Side-chain edits in a minibinder modelled against lumazine synthase

The target was 6,7-dimethyl-8-ribityllumazine synthase from Limosilactobacillus reuteri.

Target sequence: MKEFTGKFNVQSAEIGIVVADFNETVTKQLVQGATEMLAKFDLENVDVYHVPGAFEIPFMTKQLLAKKEYDGILTLGAVIKGETDHYDLICQNVASGVMNLNLKSNIPITFGILTTDNIEQAMQRAGLKAGNEGAITAQSLLEMISLNRQIN

Starting binder sequence: NGFLPAILKKLVKYDPRTVFHFLEAIVNYLRESPKAGEPDYQKLFGLYDKAKAQYNEVFKGGKEDNPDLVQELRDTLKEAFDVAIKIFAAQ

Structure prediction before any mutation:
């Protein structure tokens, strides 16, 4: 039995971020948390791609996968139940879309998309009392990049 | 893909609505496998059917405020993800 464990200090990595502009007060904090976490590991050259909303994240991620120049992709967004009539549909589309891309991808795609009942919950997870989900998922992405390199 | 077991371990911790949709995508993908008839695959598909019924009761049946029903769904999703992780780790 072989066991492989990811590490966070990957030396170098080409990272793309796909971030939704909808709820930008929250998503700007997610991007800041993500980029600050990556900078702690000396990864400051990060491409950030803005899309209108979480619904567009899977499409842009697919476009980045086609470029074949990234070691990992980080998806960031905030979907808040009280702010959309289509909450369930958006959550379904973005979760299934990102999972389908991971199932077919040669590189990891981490899910930093908040799905919450209200803006307060989202803000708590975007750098307040519940940490920063952007930073957490950026760190997870580094772990997955390291693991992927050990296997390939 | 070698990273799938590790990423699934992180994804199962999301809210049940999100995790159910991750599971749905996984199941749809695995149904196309030539190994879909194998015991672990069939177990996963059964757990998905159970999770789908629970999901519908909770979220389409308006019972998302019932903590026991939500917990039952969480437990089923966790069990399903454990099977999926095992399947991908063996590939």
């Amino acid at each position: 039995m072989k066991e492989f464990t990811g590490k966070f200090n990957v030396q170098s990595a080409e990272i793309g971020i796909v971030v939704a502009d909808f709820n930008e007060t929250v998503t700007k904090q997610l991007v800041q948390g993500a980029t600050e976490m990556l900078a702690k590991f000396d990864l400051e050259n990060v491409d950030v791609y803005h899309v209108p909303g979480a619904f567009e994240i899977p499409f842009m991620t697919k476009q980045l996968l086609a470029k074949k120049e990234y070691d990992g992709i980080l998806t960031l967004g905030a979907v808040i139940k009280g702010e959309t009539d289509h909450y369930d549909l958006i959550c379904q589309n973005v979760a299934s879309g990102v999972m389908n891309l991971n199932l077919k991808s040669n590189i990891p795609i981490t899910f930093g998309i908040l799905t919450t009942d209200n803006i307060e919950q989202a803000m708590q997870r975007a750098g307040l009392k519940a940490g920063n989900e952007g930073a957490i998922t950026a760190q997870s992405l580094l772990e997955m990049i390291s693991l992927n390199r050990q296997i390939n | 893909n070698g990273f799938l077991p590790a990423i699934l371990k992180k994804l199962v911790k999301y809210d049940p609505r999100t995790v159910f949709h991750f599971l749905e995508a996984i199941v749809n993908y695995l149904r196309e496998s030539p190994k879909a008839g194998e015991p672990d695959y069939q177990k996963l598909f059964g757990l998905y059917d159970k999770a789908k019924a629970q999901y519908n009761e909770v979220f389409k049946g308006g019972k998302e405020d019932n903590p026991d029903l939500v917990q039952e769904l969480r437990d089923t999703l966790k069990e399903a993800f454990d099977v999926a992780i095992k399947i991908f780790a063996a590939q």

All structures and outcomes described here were computed, not measured in an experiment.

The first variant gave the binder asparagine in place of Gly2 and tyrosine in place of Arg17. Gly2 had only grazed the target, whereas Arg17, in helix 2, lay against target Tyr87 and formed a salt bridge with Asp88, close to the like-charged Lys81. Predicted affinity was essentially unchanged, and the start remained the running best. Asn2 reached target Ile151 and Asn152, while Tyr17 contacted Tyr87 and Cys91 and hydrogen-bonded to Asp88. These gains may have been offset by losing the salt bridge and hydrogen bonds elsewhere to target Thr115 and Glu133.

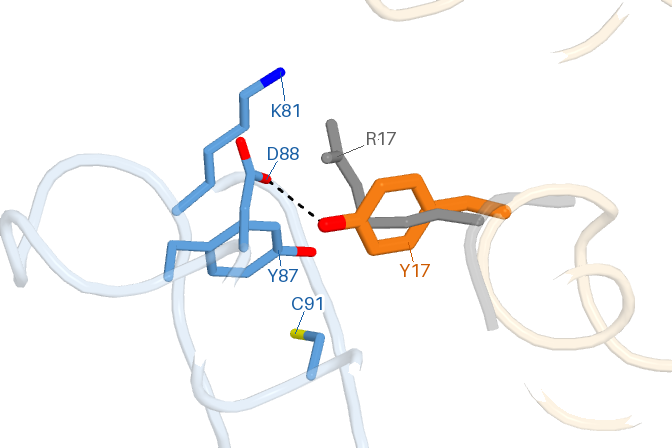
Tyrosine (orange) in place of binder Arg17 (gray), with target Lys81, Tyr87, Asp88 and Cys91 in blue. The close-ups each come from a single predicted structure, whose polar contacts are dashed; the description keeps to bonds found in a majority of the models.

Methionine was tried in place of binder Phe22, a helix 2 residue resting on the target's hydrophobic Ala95, Met99 and Phe111. The edit was predicted to weaken binding greatly and was dropped. Methionine touched the same residues, so its own contacts did not explain the result, although helix 1 packing shifted.

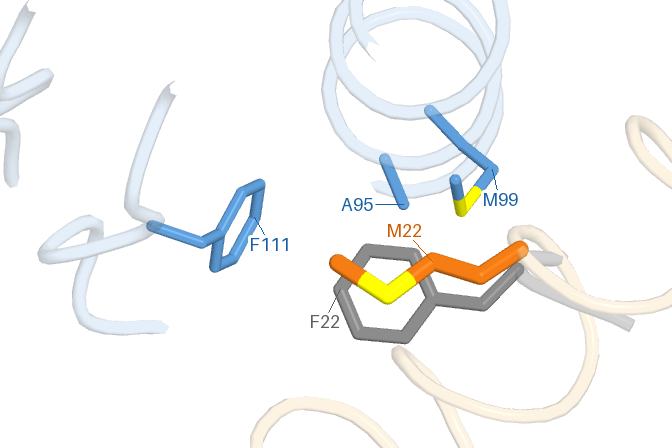
Methionine in place of binder Phe22, with target Ala95, Met99 and Phe111.

Serine in place of Asn1 was paired with glutamine in place of Lys10. Binder Asn1 had hydrogen-bonded to the target backbone at Asn102, Leu103 and Ser105, and Lys10, in helix 1, had touched target Ser140 and formed a salt bridge with Glu143. The calculation disfavored the pair, and it was set aside. Both new residues made only glancing contact. Losing the charge pair was a plausible cause, though the edits were not separated.

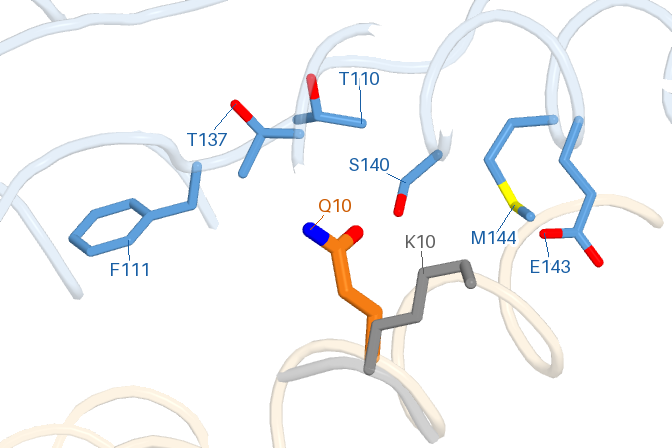
Glutamine in place of binder Lys10, with target Ser140, Glu143 and Met144.

Another variant combined serine in place of Asn1 with glutamine in place of Tyr14. This tyrosine, in the loop after binder helix 1, had leaned on target Phe111 and hydrogen-bonded to its backbone and to Glu133. Predicted affinity increased, and both edits entered the running best. Ser1 kept a hydrogen bond to the target backbone at Ser105, and Gln14 kept the one at Phe111. The sparser contacts did not account for the gain; perhaps smaller polar side chains made these bonds with less strain.

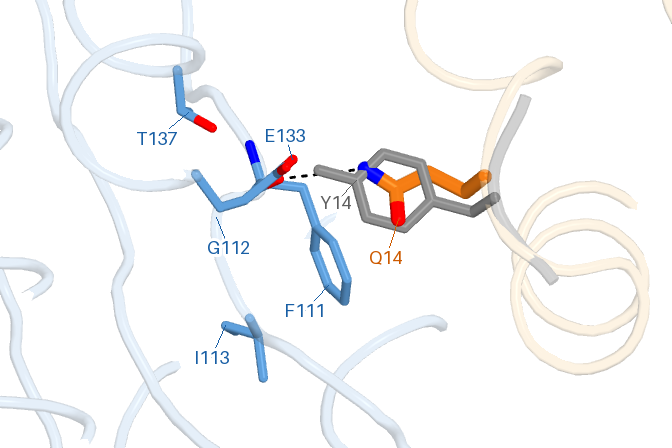
Glutamine in place of binder Tyr14, with target Phe111 and Glu133.

Tyrosine was then put in place of binder Lys10, which now lay along target Ser140 and Met144 while pairing with Glu143. This was predicted to diminish binding, so lysine stayed. Tyr10 touched target Thr110 and Ser140 and hydrogen-bonded to Thr137 and the Phe111 backbone. That apparently could not compensate for the missing salt bridge and the loss of helix 1 packing against target Met144.

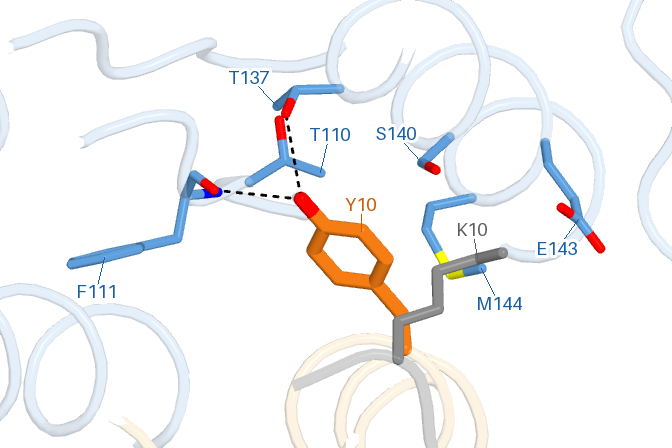
Tyrosine in place of binder Lys10, with target Thr110, Phe111, Thr137 and Glu143.

Glutamate in place of Arg17 came with tyrosine in place of Phe88. Binder Arg17 had contacted target Tyr87, Asp88 and Cys91, and Phe88, in helix 4, had touched target Leu103. Predicted affinity decreased, and neither edit was kept. Tyr88 preserved its contact, but Glu17 lost the packing and set a negative charge beside target Asp88, making charge reversal the likelier cause.

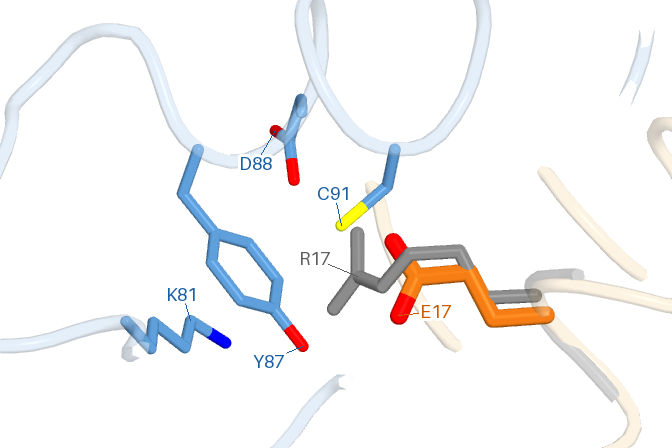
Glutamate in place of binder Arg17, with target Lys81, Tyr87, Asp88 and Cys91.

Isoleucine was tried in place of Thr18, in binder helix 2, whose only steady partner in the running best was target Phe111. The calculation slightly favored the edit, which was carried forward. Ile18 nestled among target Cys91, Ala95, Phe111 and Thr115. A larger, nonpolar side chain probably suited this mostly hydrophobic patch, even though binder His21 lost a hydrogen bond to target Ser96.

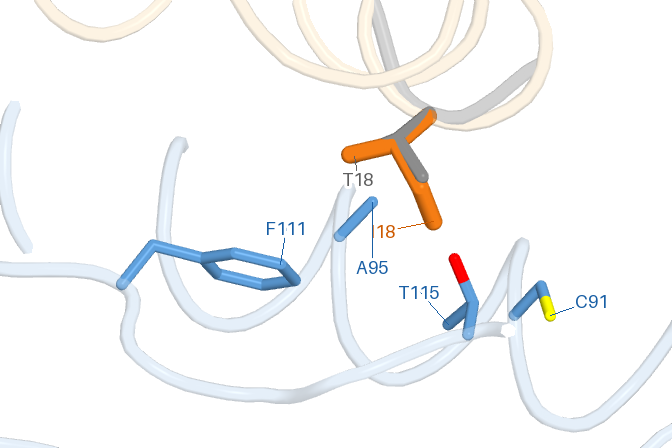
Isoleucine in place of binder Thr18, with target Cys91, Ala95, Phe111 and Thr115.

The next variant had isoleucine in place of binder Phe22, which still spanned target Ala95, Met99 and Phe111. It was predicted to weaken binding and was discarded. Ile22 no longer reached target Phe111, suggesting that the branched side chain was too short to cover the patch.

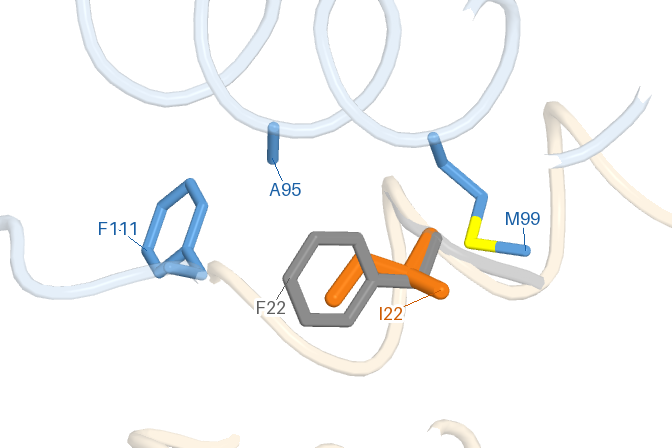
Isoleucine in place of binder Phe22, with target Ala95, Met99 and Phe111.

Methionine in place of Phe22 was tested again at that patch, now in a binder carrying Ser1, Gln14 and Ile18. Predicted affinity held about level, and phenylalanine was retained. Met22 kept the ring's target partners, including Phe111. Since the same edit had earlier been strongly disfavored, its effect depended on the rest of the binder. Packing by the neighboring Ile18 may have made the ring less important, but this was not isolated.

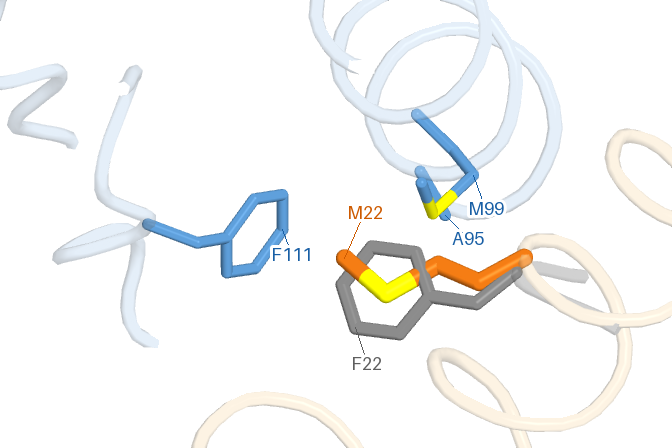
Methionine in place of binder Phe22, beside target Ala95, Met99 and Phe111.

Tyrosines were introduced in place of both Phe3 and Ile18. Phe3, in binder helix 1, had lain against target Met144 and the loop from Ser105 to Pro108, while Ile18 occupied the patch around target Phe111. The calculation showed no clear preference, and the running best stood. Tyr3 added hydrogen bonds to target Asn102 and the loop backbone, and Tyr18 extended to target Val94 and Ile113. The cost of burying hydroxyl groups may have cancelled these additions, or the edits may have offset each other.

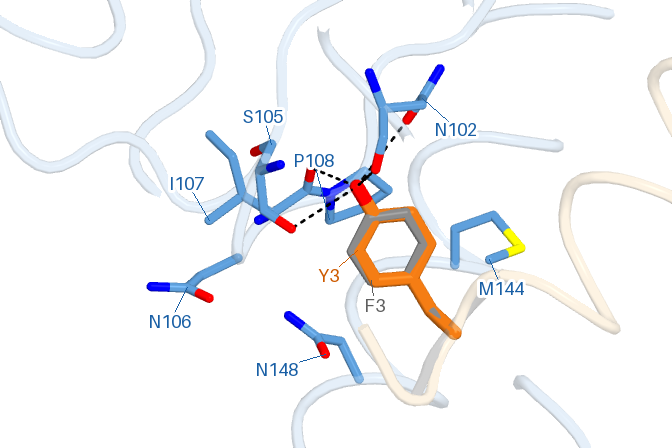
Tyrosine in place of binder Phe3, with target Asn102, Ser105 to Pro108 and Met144.

Leucine in place of Phe22 was combined with tyrosine in place of Lys60. Binder Phe22 had covered target Ala95, Met99 and Phe111, whereas Lys60, in helix 3, had no lasting contact. The variant was predicted to diminish binding and was not kept. Binder Tyr60 and Tyr55 both hydrogen-bonded to target Asp88, but Leu22, like isoleucine before it, missed target Phe111, which probably mattered more.

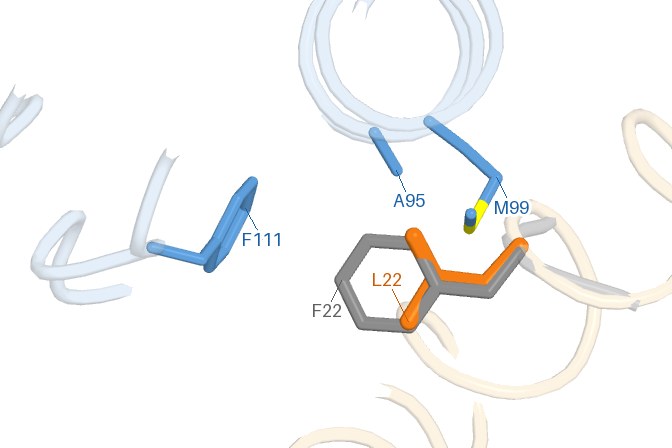
Leucine in place of binder Phe22, with target Ala95, Met99 and Phe111.

Tryptophan was put in place of Ile7, which touched target Met144 from binder helix 1. Predicted affinity decreased, and the edit was dropped. Trp7 added contacts with target Asn102, Ile109 and Thr110, but binder Phe3 came away from target Ser105, and binder Ala6 from target Met144. The bulky ring may have unseated its neighbors.

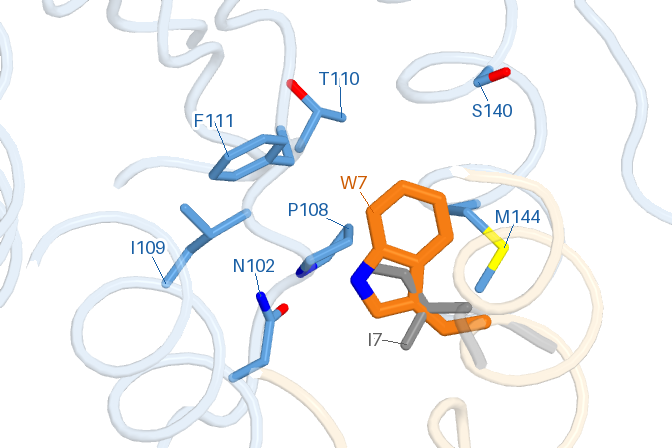
Tryptophan in place of binder Ile7, with target Asn102, Ile109, Thr110 and Met144.

Methionine went in place of Ile26, a binder helix 2 residue resting on target Met99. Predicted binding scarcely changed, so isoleucine remained. Met26 also reached target Leu103, a gain perhaps balanced by the cost of ordering a more flexible side chain.

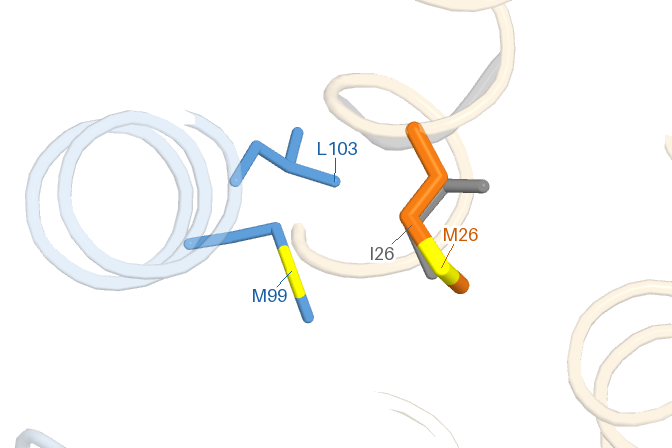
Methionine in place of binder Ile26, with target Met99 and Leu103.

Another variant carried tyrosines in place of Ser1 and Leu4. Binder Ser1 had hydrogen-bonded to the backbone of target Ser105, and Leu4, in helix 1, had sat against target Asn102 and Leu103. The calculation strongly disfavored the pair, and it was discarded. Tyr1 found no stable partner, while Tyr4 kept leucine's contacts and hydrogen-bonded to the nearby target backbone. Binder Phe3 also lost touch with target Ser105. The added rings may have crowded this loop, though neither could be blamed alone.

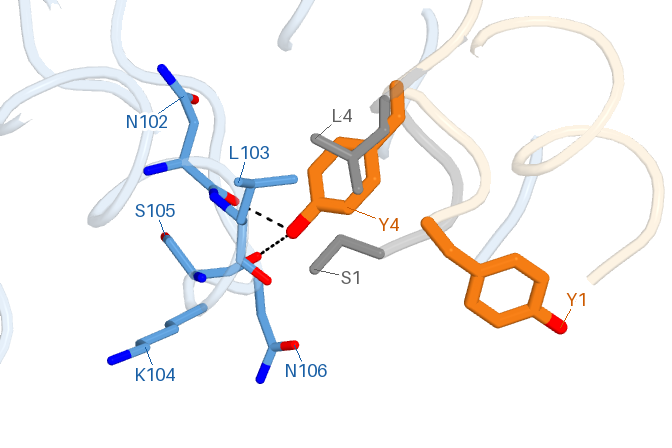
Tyrosines in place of binder Ser1 and Leu4, with target Asn102 to Asn106.

Leucine was tried in place of binder Ile7, whose partner was target Met144. It was predicted to boost binding slightly and joined the running best. Leu7 kept that contact and added target Asn102. Unlike tryptophan, it extended its reach without costing its neighbors any contacts, suggesting that shape mattered more than bulk.

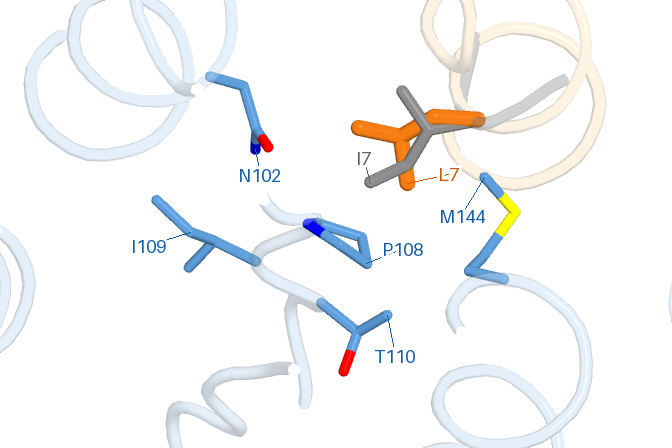
Leucine in place of binder Ile7, with target Asn102 and Met144.

Tryptophan in place of Phe3 was paired with serine in place of Ile18. Binder Phe3 had covered target Ser105 to Pro108 and Met144, and Ile18 had touched target Cys91, Ala95, Phe111 and Thr115. Predicted affinity decreased, and neither edit was kept. Trp3 traded target Ser105 and Met144 for Asn102 and Asn148, binder Leu4 lost its packing, and Ser18 retained only target Phe111. Either crowding at position 3 or underfilling at position 18 could have been responsible.

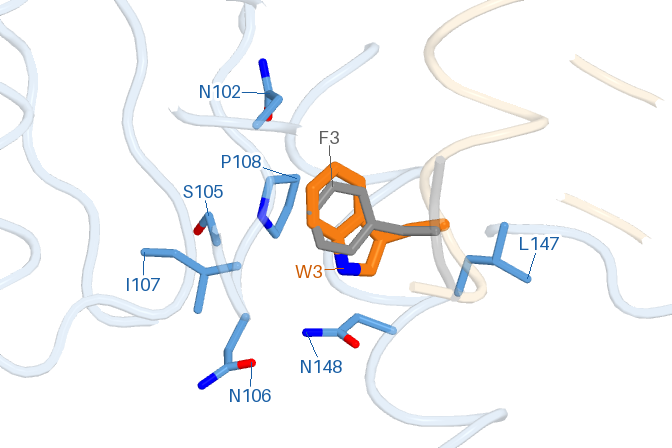
Tryptophan in place of binder Phe3, with target Asn102, Ser105 to Pro108 and Asn148.

The best design overall carried Ser1, Leu7, Gln14 and Ile18. It was strongly favored over the start by the calculation, and its interface was modelled with confidence.

Final binder sequence: SGFLPALLKKLVKQDPRIVFHFLEAIVNYLRESPKAGEPDYQKLFGLYDKAKAQYNEVFKGGKEDNPDLVQELRDTLKEAFDVAIKIFAAQ

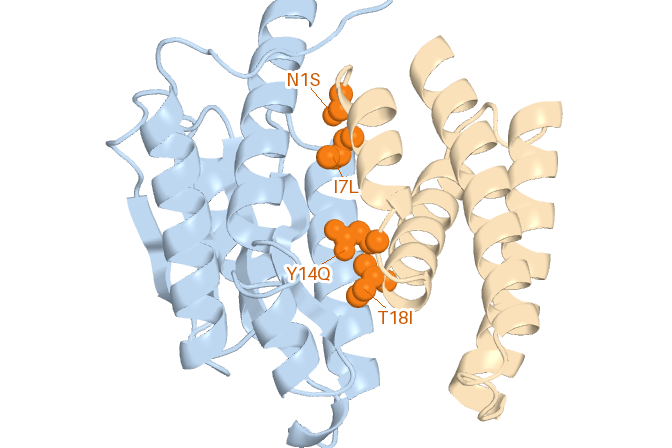
The final complex, with the target pale blue, the binder pale orange and side chains that differ from the start as orange spheres.

Taken together, the predictions favored hydrophobic coverage of target Cys91, Ala95, Met99 and Phe111 by binder helix 2. Isoleucine suited position 18, and position 22 needed to reach target Phe111: phenylalanine was dependable, methionine was tolerated in only one background, and variants with isoleucine or leucine fell short. Position 26 accepted isoleucine or methionine. In binder helix 1, the preferred design kept nonpolar Phe3, Leu4 and Leu7 against the target surface formed by Asn102, Leu103, the following loop and Met144.

Around this core, the predictions favored positive charges at binder positions 10 and 17, facing target Glu143 and Asp88, although a variant with Tyr17 was tolerated. Polar Ser1 and Gln14, both hydrogen-bonded to the target backbone, were favored as a pair. The calculations argued against tryptophan at position 7 and against removing the charge at position 10. From paired edits only, they also argued against an acid at 17, tyrosines at 1 and 4, and tryptophan at 3 with serine at 18.